A binder to this site on RecX, a regulatory protein from Dasania, has to cover greasy helical side chains while accommodating the arginines and glutamates around them. The binder here is a nanobody, numbered sequentially rather than by an antibody scheme. All structures and binding effects below are computed predictions, not measurements.

Target sequence: MEDYHQADDAARELEPEQSSKKSPKKKPQLKPENPSRDIRLAAMNLLARREHGYQELLTKLGSKFSKSEHHPPELITEQLQILREQGLQSDERFVEAFINSKKNSGKGPMVVRQQLQQKGLSAELIALSLEAVEDEWFALAQDLYERKYQGRPIADHKEKAKRMRFMQSRGFSFDHFIHLLDTPSI

Starting nanobody: QVQLQESGGGLVQAGGSLRLSCAASGQTGSILFSGWFRQAPGKEREFVALIVMSDGTTYYADSVQGRFTISRDNAETTVYLQMNSLKPEDTAVYYCAAKASPRGRGSSSTHYWGQGTQVTVSS

Folding the sequences together gives this model.
């Protein structure tokens, strides 16, 4: 039941370790004892809440540690690759979750493909994942159309064109909904 | 696919200890990692600790590091949270959580939560 609303815990965890002023810490003690663990902890906090794409995690962790000289980008990449190799992060699971979320919000495959491409997922993974649910797009288009128009007849060609633009803007191709536009007028 | 049942919560004085348990049932072999979150009144649910099932690696929030210990039984169906040196700010509902790998086409959920157990630490 988790949506794609992201948790902000990673950003909050960066600041407390840098701001302590109460005790006289030696200068070398300002360095974190285990920078690699800090990165994995932040990543696992995010992954425990929902699936994340690899690039999504890289961006979030890069932002969290952007002001730290002890957590450079190459270390972040190294740690995320470890989590990916362990199967704790998976682009495949992320894409499946993303597609399901977009189907539930009335988005068609063209919008979903575009959004996944923008998130840095491979074209091959996107195509395979969309194909796995290919049989669902016609029913989803019909459900969206019926909710939007509630059986109201198409009065003229202007209304037909308006409905076509709506369905295409939601990411459905013409063949998904053309049969809904051919209903005889009264 | 996976059901989680917490137990072990209660009332304790500051400085005391409690041990929480989370029993998993169902397709428990698919669990990748499991752990604990907590939610104090009026606050967002926050991460506490987790354990990776494949190699036993543990992670702790900074606020509980050194005071709490997460562990598991030999069958890897029960996860424990030993809470020592408890403070009033540890007062919250503690939720067990698990992340599972999907199994087959009928399973869509990868995240599971228990119903929560109350921990109250009095000063």
């Amino acid at each position: 039941m988790e949506d794609y609303h992201q948790a902000d815990d990673a950003a909050r965890e960066l600041e407390p370790e840098q701001s302590s002023k109460k005790s006289p810490k030696k200068k070398p003690q300002l360095k974190p004892e285990n920078p690699s663990r800090d990165i994995r902890l932040a990543a696992m906090n995010l992954l425990a809440r929902r699936e994340h794409g690899y690039q999504e995690l890289l961006t979030k962790l890069g932002s969290k540690f952007s002001k730290s000289e002890h957590h450079p980008p190459e270390l972040i990449t190294e740690q995320l690759q470890i989590l990916r190799e362990q199967g704790l992060q998976s682009d495949e699971r992320f894409v499946e979750a993303f597609i399901n979320s977009k189907k539930n919000s009335g988005k068609g495959p063209m919008v979903v493909r575009q959004q996944l491409q923008q998130k840095g997922l491979s074209a091959e993974l996107i195509a395979l994942s969309l194909e796995a649910v290919e049989d669902e797009w016609f029913a989803l288009a019909q459900d969206l159309y019926e909710r939007k128009y509630q059986g109201r007849p198409i009065a003229d060609h202007k209304e037909k064109a308006k409905r076509m633009r709506f369905m295409q803007s939601r990411g459905f191709s013409f063949d998904h909904f053309i049969h809904l536009l051919d209903t005889p007028s009264i | 696919q996976v059901q989680l049942q917490e137990s072990g919560g209660g009332l304790v004085q500051a400085g005391g200890s409690l041990r929480l348990s989370c029993a998993a049932s169902g397709q428990t072999g698919s669990i990748l990692f499991s752990g604990w979150f907590r939610q104090a009144p009026g606050k967002e649910r926050e991460f506490v600790a987790l354990i990776v099932m494949s190699d036993g690696t543990t992670y702790y929030a900074d606020s509980v590091q050194g005071r709490f210990t997460i562990s598991r039984d030999n069958a890897e169906t029960t996860v424990y949270l030993q809470m020592n040196s408890l403070k009033p700010e540890d007062t919250a509902v503690y939720y067990c959580a698990a992340k599972a790998s999907p199994r087959g086409r009928g399973s869509s959920s990868t995240h599971y939560w228990g119903q929560g157990t109350q921990v109250t630490v009095s000063s």

At the start, binder F33, L50 and Y59 surround target M44, framework residues F37 and F47 lie along the same helix, and CDR3 reaches target E51 and R93. Mutations are always in the binder, and each mutant is built from and compared with the running best.

## Mutant 1

L32->R/F33->Y/Y59->K/P102->G spans all three CDRs. L32 grazes target G87, L88 and R93, and F33 rests on target M44, L47, A48 and L88. Y59 hydrogen-bonds to target R40 and lies against R40, L41 and M44, while P102 touches target R93.

When these mutations are introduced, the predicted complex is much weaker, with no reliable binding arrangement. Two added positive charges near target arginines could be responsible, but the four changes cannot be separated.

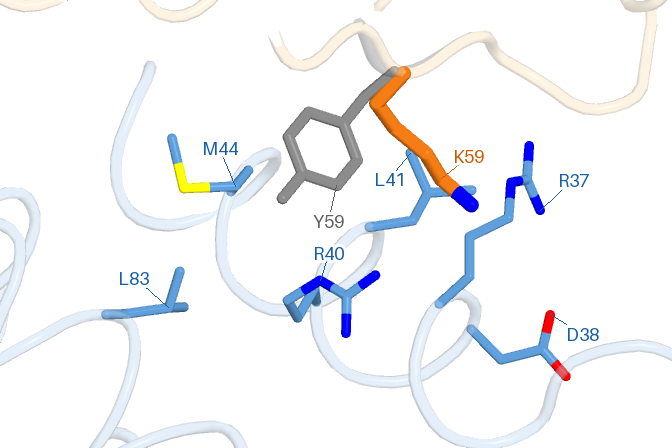
Y59->K laid onto the earlier pose near target R40, L41 and M44, with the old side chain gray, the new one orange and target residues blue. The close-ups each come from a single predicted structure, whose polar contacts are dashed; the description keeps to bonds found in a majority of the models.

## Mutant 2

K99->L/R103->P/G104->R/G106->P alters CDR3. K99 forms a salt bridge with target E51 and a hydrogen bond to the target L47 backbone, but also sits near the like charge of target R93. The other three make no lasting contact.

This mutant is predicted to bind more tightly and becomes the running best. L99 leans on target E51 without the lysine's polar bonds, and P102 leaves target R93. Binder S108 and S109 gain hydrogen bonds to target E96 and E51, respectively. Relief of charge repulsion and a loop stiffened by prolines are both plausible reasons, though neither is isolated.

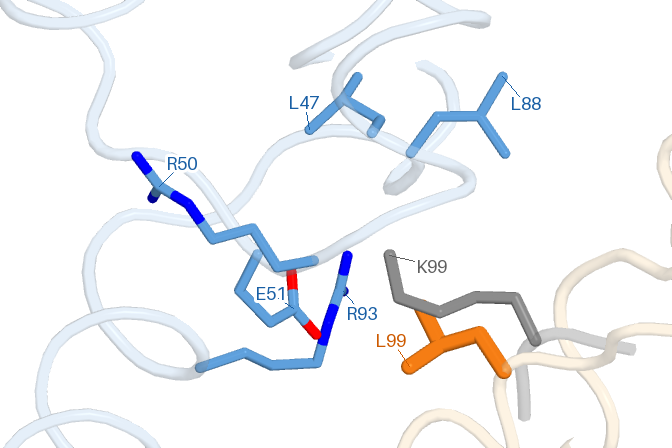
K99->L beside target L47, E51 and R93.

## Mutant 3

S101->V replaces a CDR3 serine that has no stable contact with the target.

With it in place, the binder is expected to bind better, and the mutation is carried forward. V101 settles against target R93, although L99 loses its contact with target E51. Arginine has a hydrocarbon stem below its charged tip, which probably suits a small nonpolar neighbor.

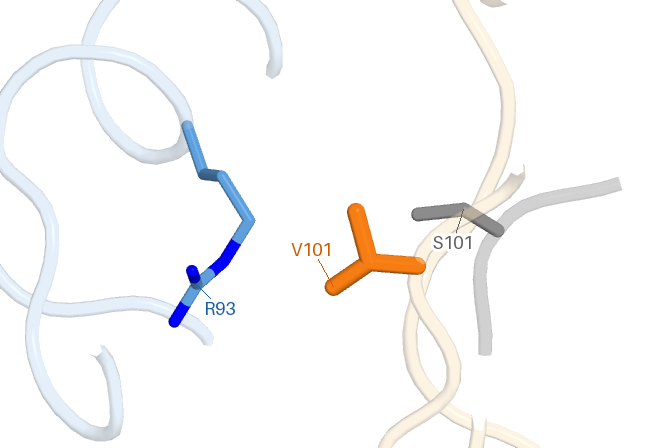
S101->V next to target R93.

## Mutant 4

L32->Y/F33->Y puts two tyrosines in CDR1. L32 brushes target G87, L88 and R93, and F33 covers target M44, L47 and A48.

Predicted affinity worsens sharply, and no dependable pose emerges. The ring at 32 may be too bulky, or the hydroxyl at 33 may face nonpolar surface without a hydrogen-bond partner.

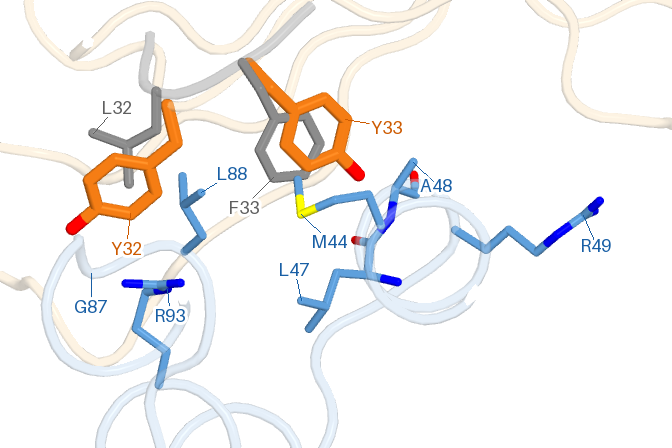
L32->Y/F33->Y laid onto the earlier pose near target M44, L47, A48 and L88.

## Mutant 5

S34->M/P102->D changes one residue in CDR1 and one in CDR3, neither in sustained contact with the target.

When the pair is introduced, the modelled complex is tighter, and both mutations join the running best. Neither new side chain engages the target, and F33 loses its contact with target L47, so the contacts do not explain the gain. Methionine might support the binder's own fold, or aspartate might complement the arginine-rich site from a distance.

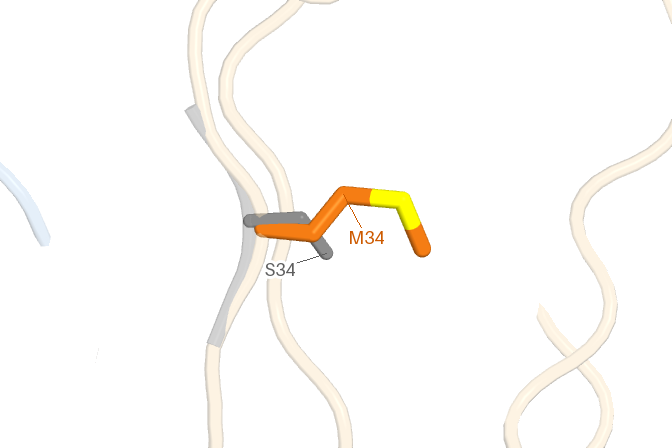
S34->M, with no target residue close enough to draw.

## Mutant 6

In L32->D/F33->Y/T58->W/L99->N, L32 starts at the edge of target G87, L88 and R93, and F33 on target M44 and A48. The backbone of T58, in CDR2, hydrogen-bonds to target R37, and L99 is again touching target E51.

This mutant is predicted to bind far more loosely and has no trustworthy docked structure. Three nonpolar side chains become more polar at once, which may be costly, but no single mutation can be blamed.

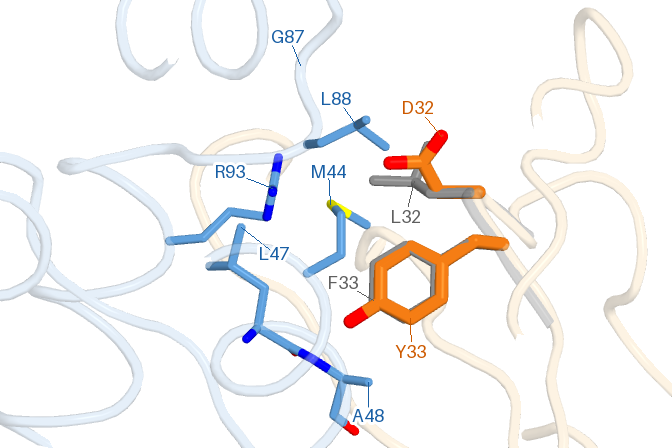
L32->D/F33->Y laid onto the earlier pose near target M44, A48, L88 and R93.

## Mutant 7

V52->W enlarges a CDR2 residue that sits against target L88.

With tryptophan in place, the binder is expected to bind much worse, and its position on the target becomes uncertain. Both residues are hydrophobic, so size is the likely problem: the space beside target L88 seems to fit valine but not an indole.

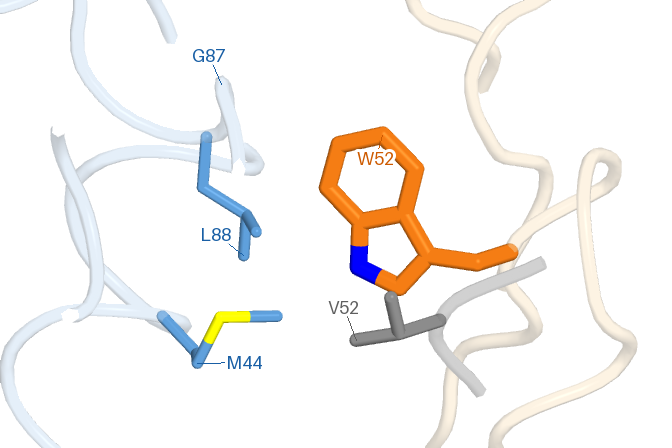
V52->W near target M44, G87 and L88.

## Mutant 8

T58->I swaps a hydroxyl for an ethyl group at the residue whose backbone bonds to target R37.

Computed affinity falls steeply. The binder repositions, and I58 only skims target A10, without the bond to R37. Binder F33 moves from target M44 and A48 to L88, and binder F37 leaves target R49. A salt bridge from binder E44 to target R49 and a hydrogen bond from Y59 to target Q86 do not compensate. Since the lost bond uses the backbone, threonine may matter indirectly, by holding the local shape.

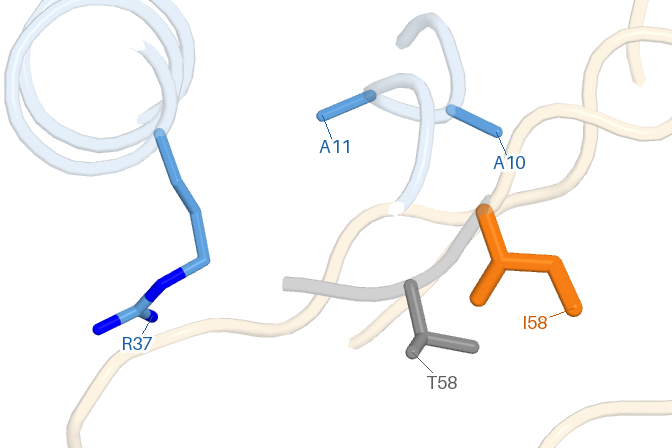
T58->I with target A10, A11 and R37.

## Mutant 9

Y59->V removes the CDR2 ring that hydrogen-bonds to target R40 and lies across R40, L41 and M44.

When it is introduced, the predicted complex is about as tight as before, and the running best keeps tyrosine. V59 touches only target L41. Despite its extensive contacts, the tyrosine appears to contribute little that a small hydrophobic residue cannot supply.

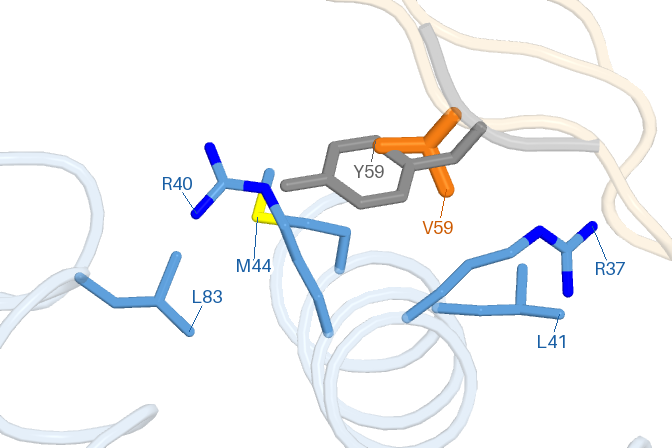
Y59->V near target R40, L41 and M44.

## Mutant 10

D55->S/Y59->W/V101->D/S107->Y alters four contact residues. D55 hydrogen-bonds to target Q86, Y59 spans target R40, L41 and M44, and V101 meets target R93. S107 touches target E92 and hydrogen-bonds to E96.

The mutant is predicted to bind much more loosely, with no convincing placement. Crowding at 59 or 107, or losing the original contacts at 55 or 101, could each contribute.

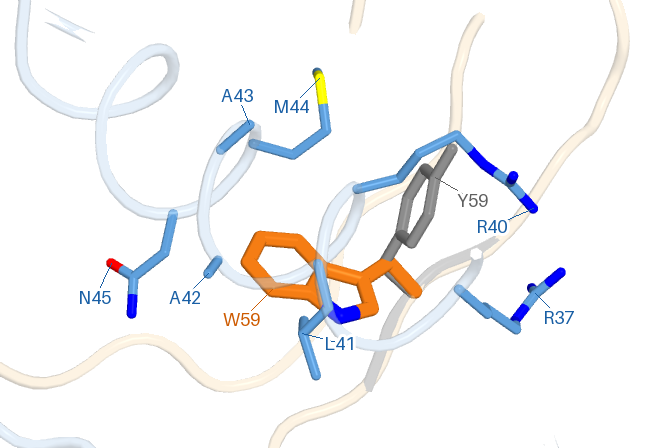
Y59->W laid onto the earlier pose near target R40, L41, M44 and N45.

## Mutant 11

L32->H changes only the CDR1 leucine that lightly touches target G87, L88 and R93.

With histidine in place, expected binding is far worse, and the complex cannot be modelled reliably. Such light contacts do not explain so large an effect. Leucine's particular shape may help position CDR1, including neighboring F33.

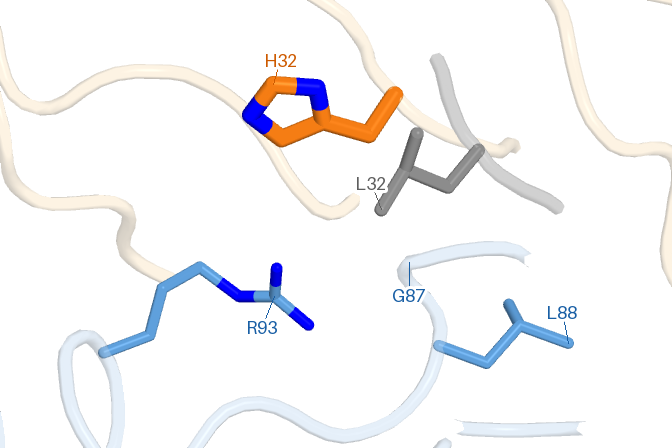
L32->H beside target G87, L88 and R93.

## Mutant 12

L32->I/F33->W/L50->Y/T57->F reshapes CDR1 and CDR2. L32 skirts target G87, L88 and R93, F33 covers target M44 and A48, L50 meets target M44, and T57 just reaches target R37.

Predicted affinity worsens greatly. W33 keeps the old contacts and adds target L88. Y50 touches target M44 and L88 and hydrogen-bonds to R40, F57 rests on target R40, and I32 no longer reaches target R93. The binder also shifts, separating its F37 from target R49, its F47 from target N45 and its Y59 from target M44. The larger rings may gain local contacts by prying the rest of the interface away.

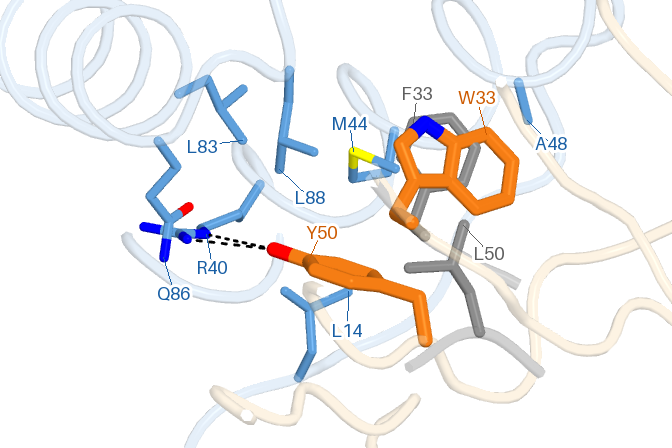
F33->W/L50->Y near target R40, M44, A48 and L88.

## Mutant 13

L32->I/S108->P combines a change at the leucine bordering target G87, L88 and R93 with one at the CDR3 serine whose backbone bonds to target E96.

When both are introduced, the computed complex is much weaker. I32 grazes only target G87 and L88, and P108 makes slight contact with target E96. Binder D55 loses its bond to target Q86, R105 its salt bridge with target E96, and S107 its contact with target E92. Proline lacks a backbone NH to donate to glutamate, which offers one explanation, but isoleucine may share the blame.

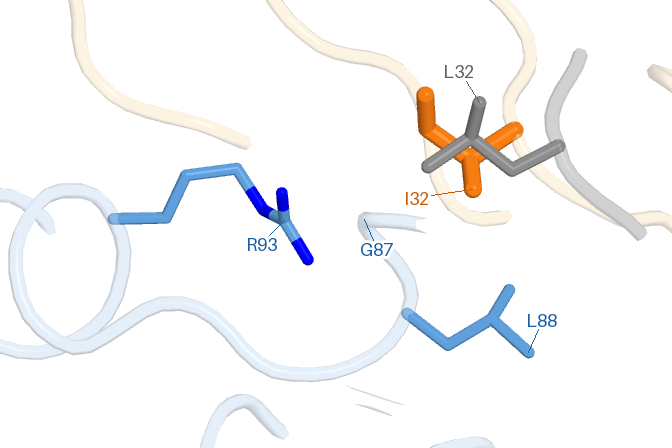
L32->I beside target G87, L88 and R93.

## Mutant 14

In Y59->R/V101->L/S107->T/S109->M, the original Y59 lies over target R40, L41 and M44, and V101 against target R93. S107 touches target E92 and bonds to E96, while S109 bonds to target E51.

This mutant is predicted to bind far more loosely, and no credible pose is found. R59 would bring positive charge toward target R40, and M109 lacks the hydroxyl suited to target E51. These are suspects only, given four simultaneous changes.

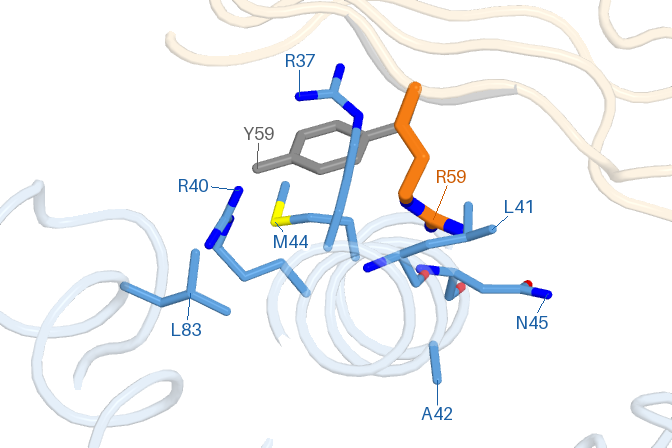
Y59->R laid onto the earlier pose near target R37, R40, L41 and M44.

## Mutant 15

F33->I replaces the CDR1 ring on target M44 and A48 with a branched aliphatic side chain.

With it in place, the binder is expected to bind much worse and has no well-defined position. Hydrophobicity alone seems insufficient here. The flat phenyl ring probably fits against methionine and alanine in a way that isoleucine cannot.

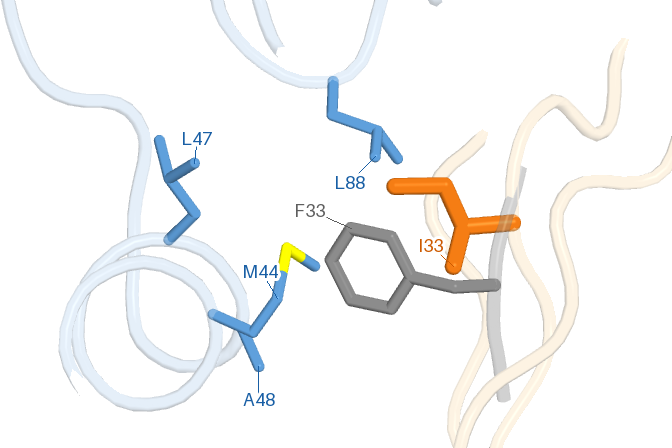
F33->I near target M44, L47, A48 and L88.

## Mutant 16

S108->G removes the side chain from the CDR3 residue whose backbone hydrogen-bonds to target E96.

Modelled affinity worsens. G108 holds no contact, and the binder moves: its F33 trades target M44 and A48 for Q86 and L88, and its E44 replaces its F37 against target R49. Glycine still has a backbone NH, so added loop flexibility may be what costs the bond.

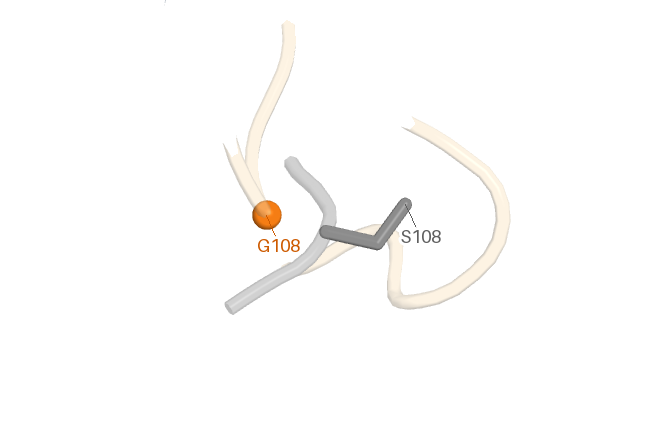
S108->G with the old binder laid onto the new pose and no target residue close enough to draw.

## The overall best and what the target wants

The overall best is mutant 5, which carries S34->M/K99->L/S101->V/P102->D/R103->P/G104->R/G106->P. It is predicted to bind far better than the starting nanobody, and its interface is modelled with confidence.

Final nanobody: QVQLQESGGGLVQAGGSLRLSCAASGQTGSILFMGWFRQAPGKEREFVALIVMSDGTTYYADSVQGRFTISRDNAETTVYLQMNSLKPEDTAVYYCAALAVDPRRPSSSTHYWGQGTQVTVSS

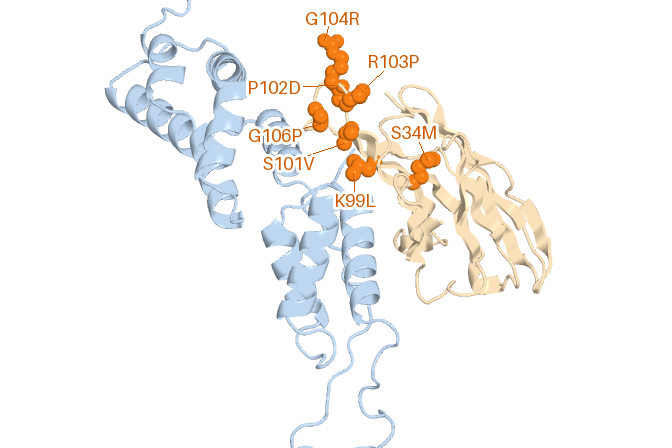
The whole final complex, with the target pale blue, the binder pale orange and side chains that differ from the start as orange spheres.

The predictions favor a closely fitted nonpolar center: binder F33 on target M44 and A48, L50 on target M44, and a compact V52 on target L88. Framework F37 and F47 extend this surface to target R49, L41 and N45. Binder L32 and T58 are best kept despite their modest contacts, whereas position 59 accepts either tyrosine or valine.

In CDR3, the predictions favor a small hydrophobic residue at 101 against target R93, and a loop with leucine at 99 and prolines at 103 and 106, though those three are tested only as part of a group. The target's glutamates take polar partners: binder R105, S107 and the S108 backbone for E96, and S109 for E51. Binder H111 bonds to the target L47 backbone, and D55 to target Q86.

The clearest things to avoid are histidine at 32, isoleucine at 33 or 58, tryptophan at 52 and glycine at 108. On the weaker evidence of combined mutations, the predictions also disfavor other replacements at 32 and 33, positive charge at 59, proline at 108, and several large rings crowded around target M44.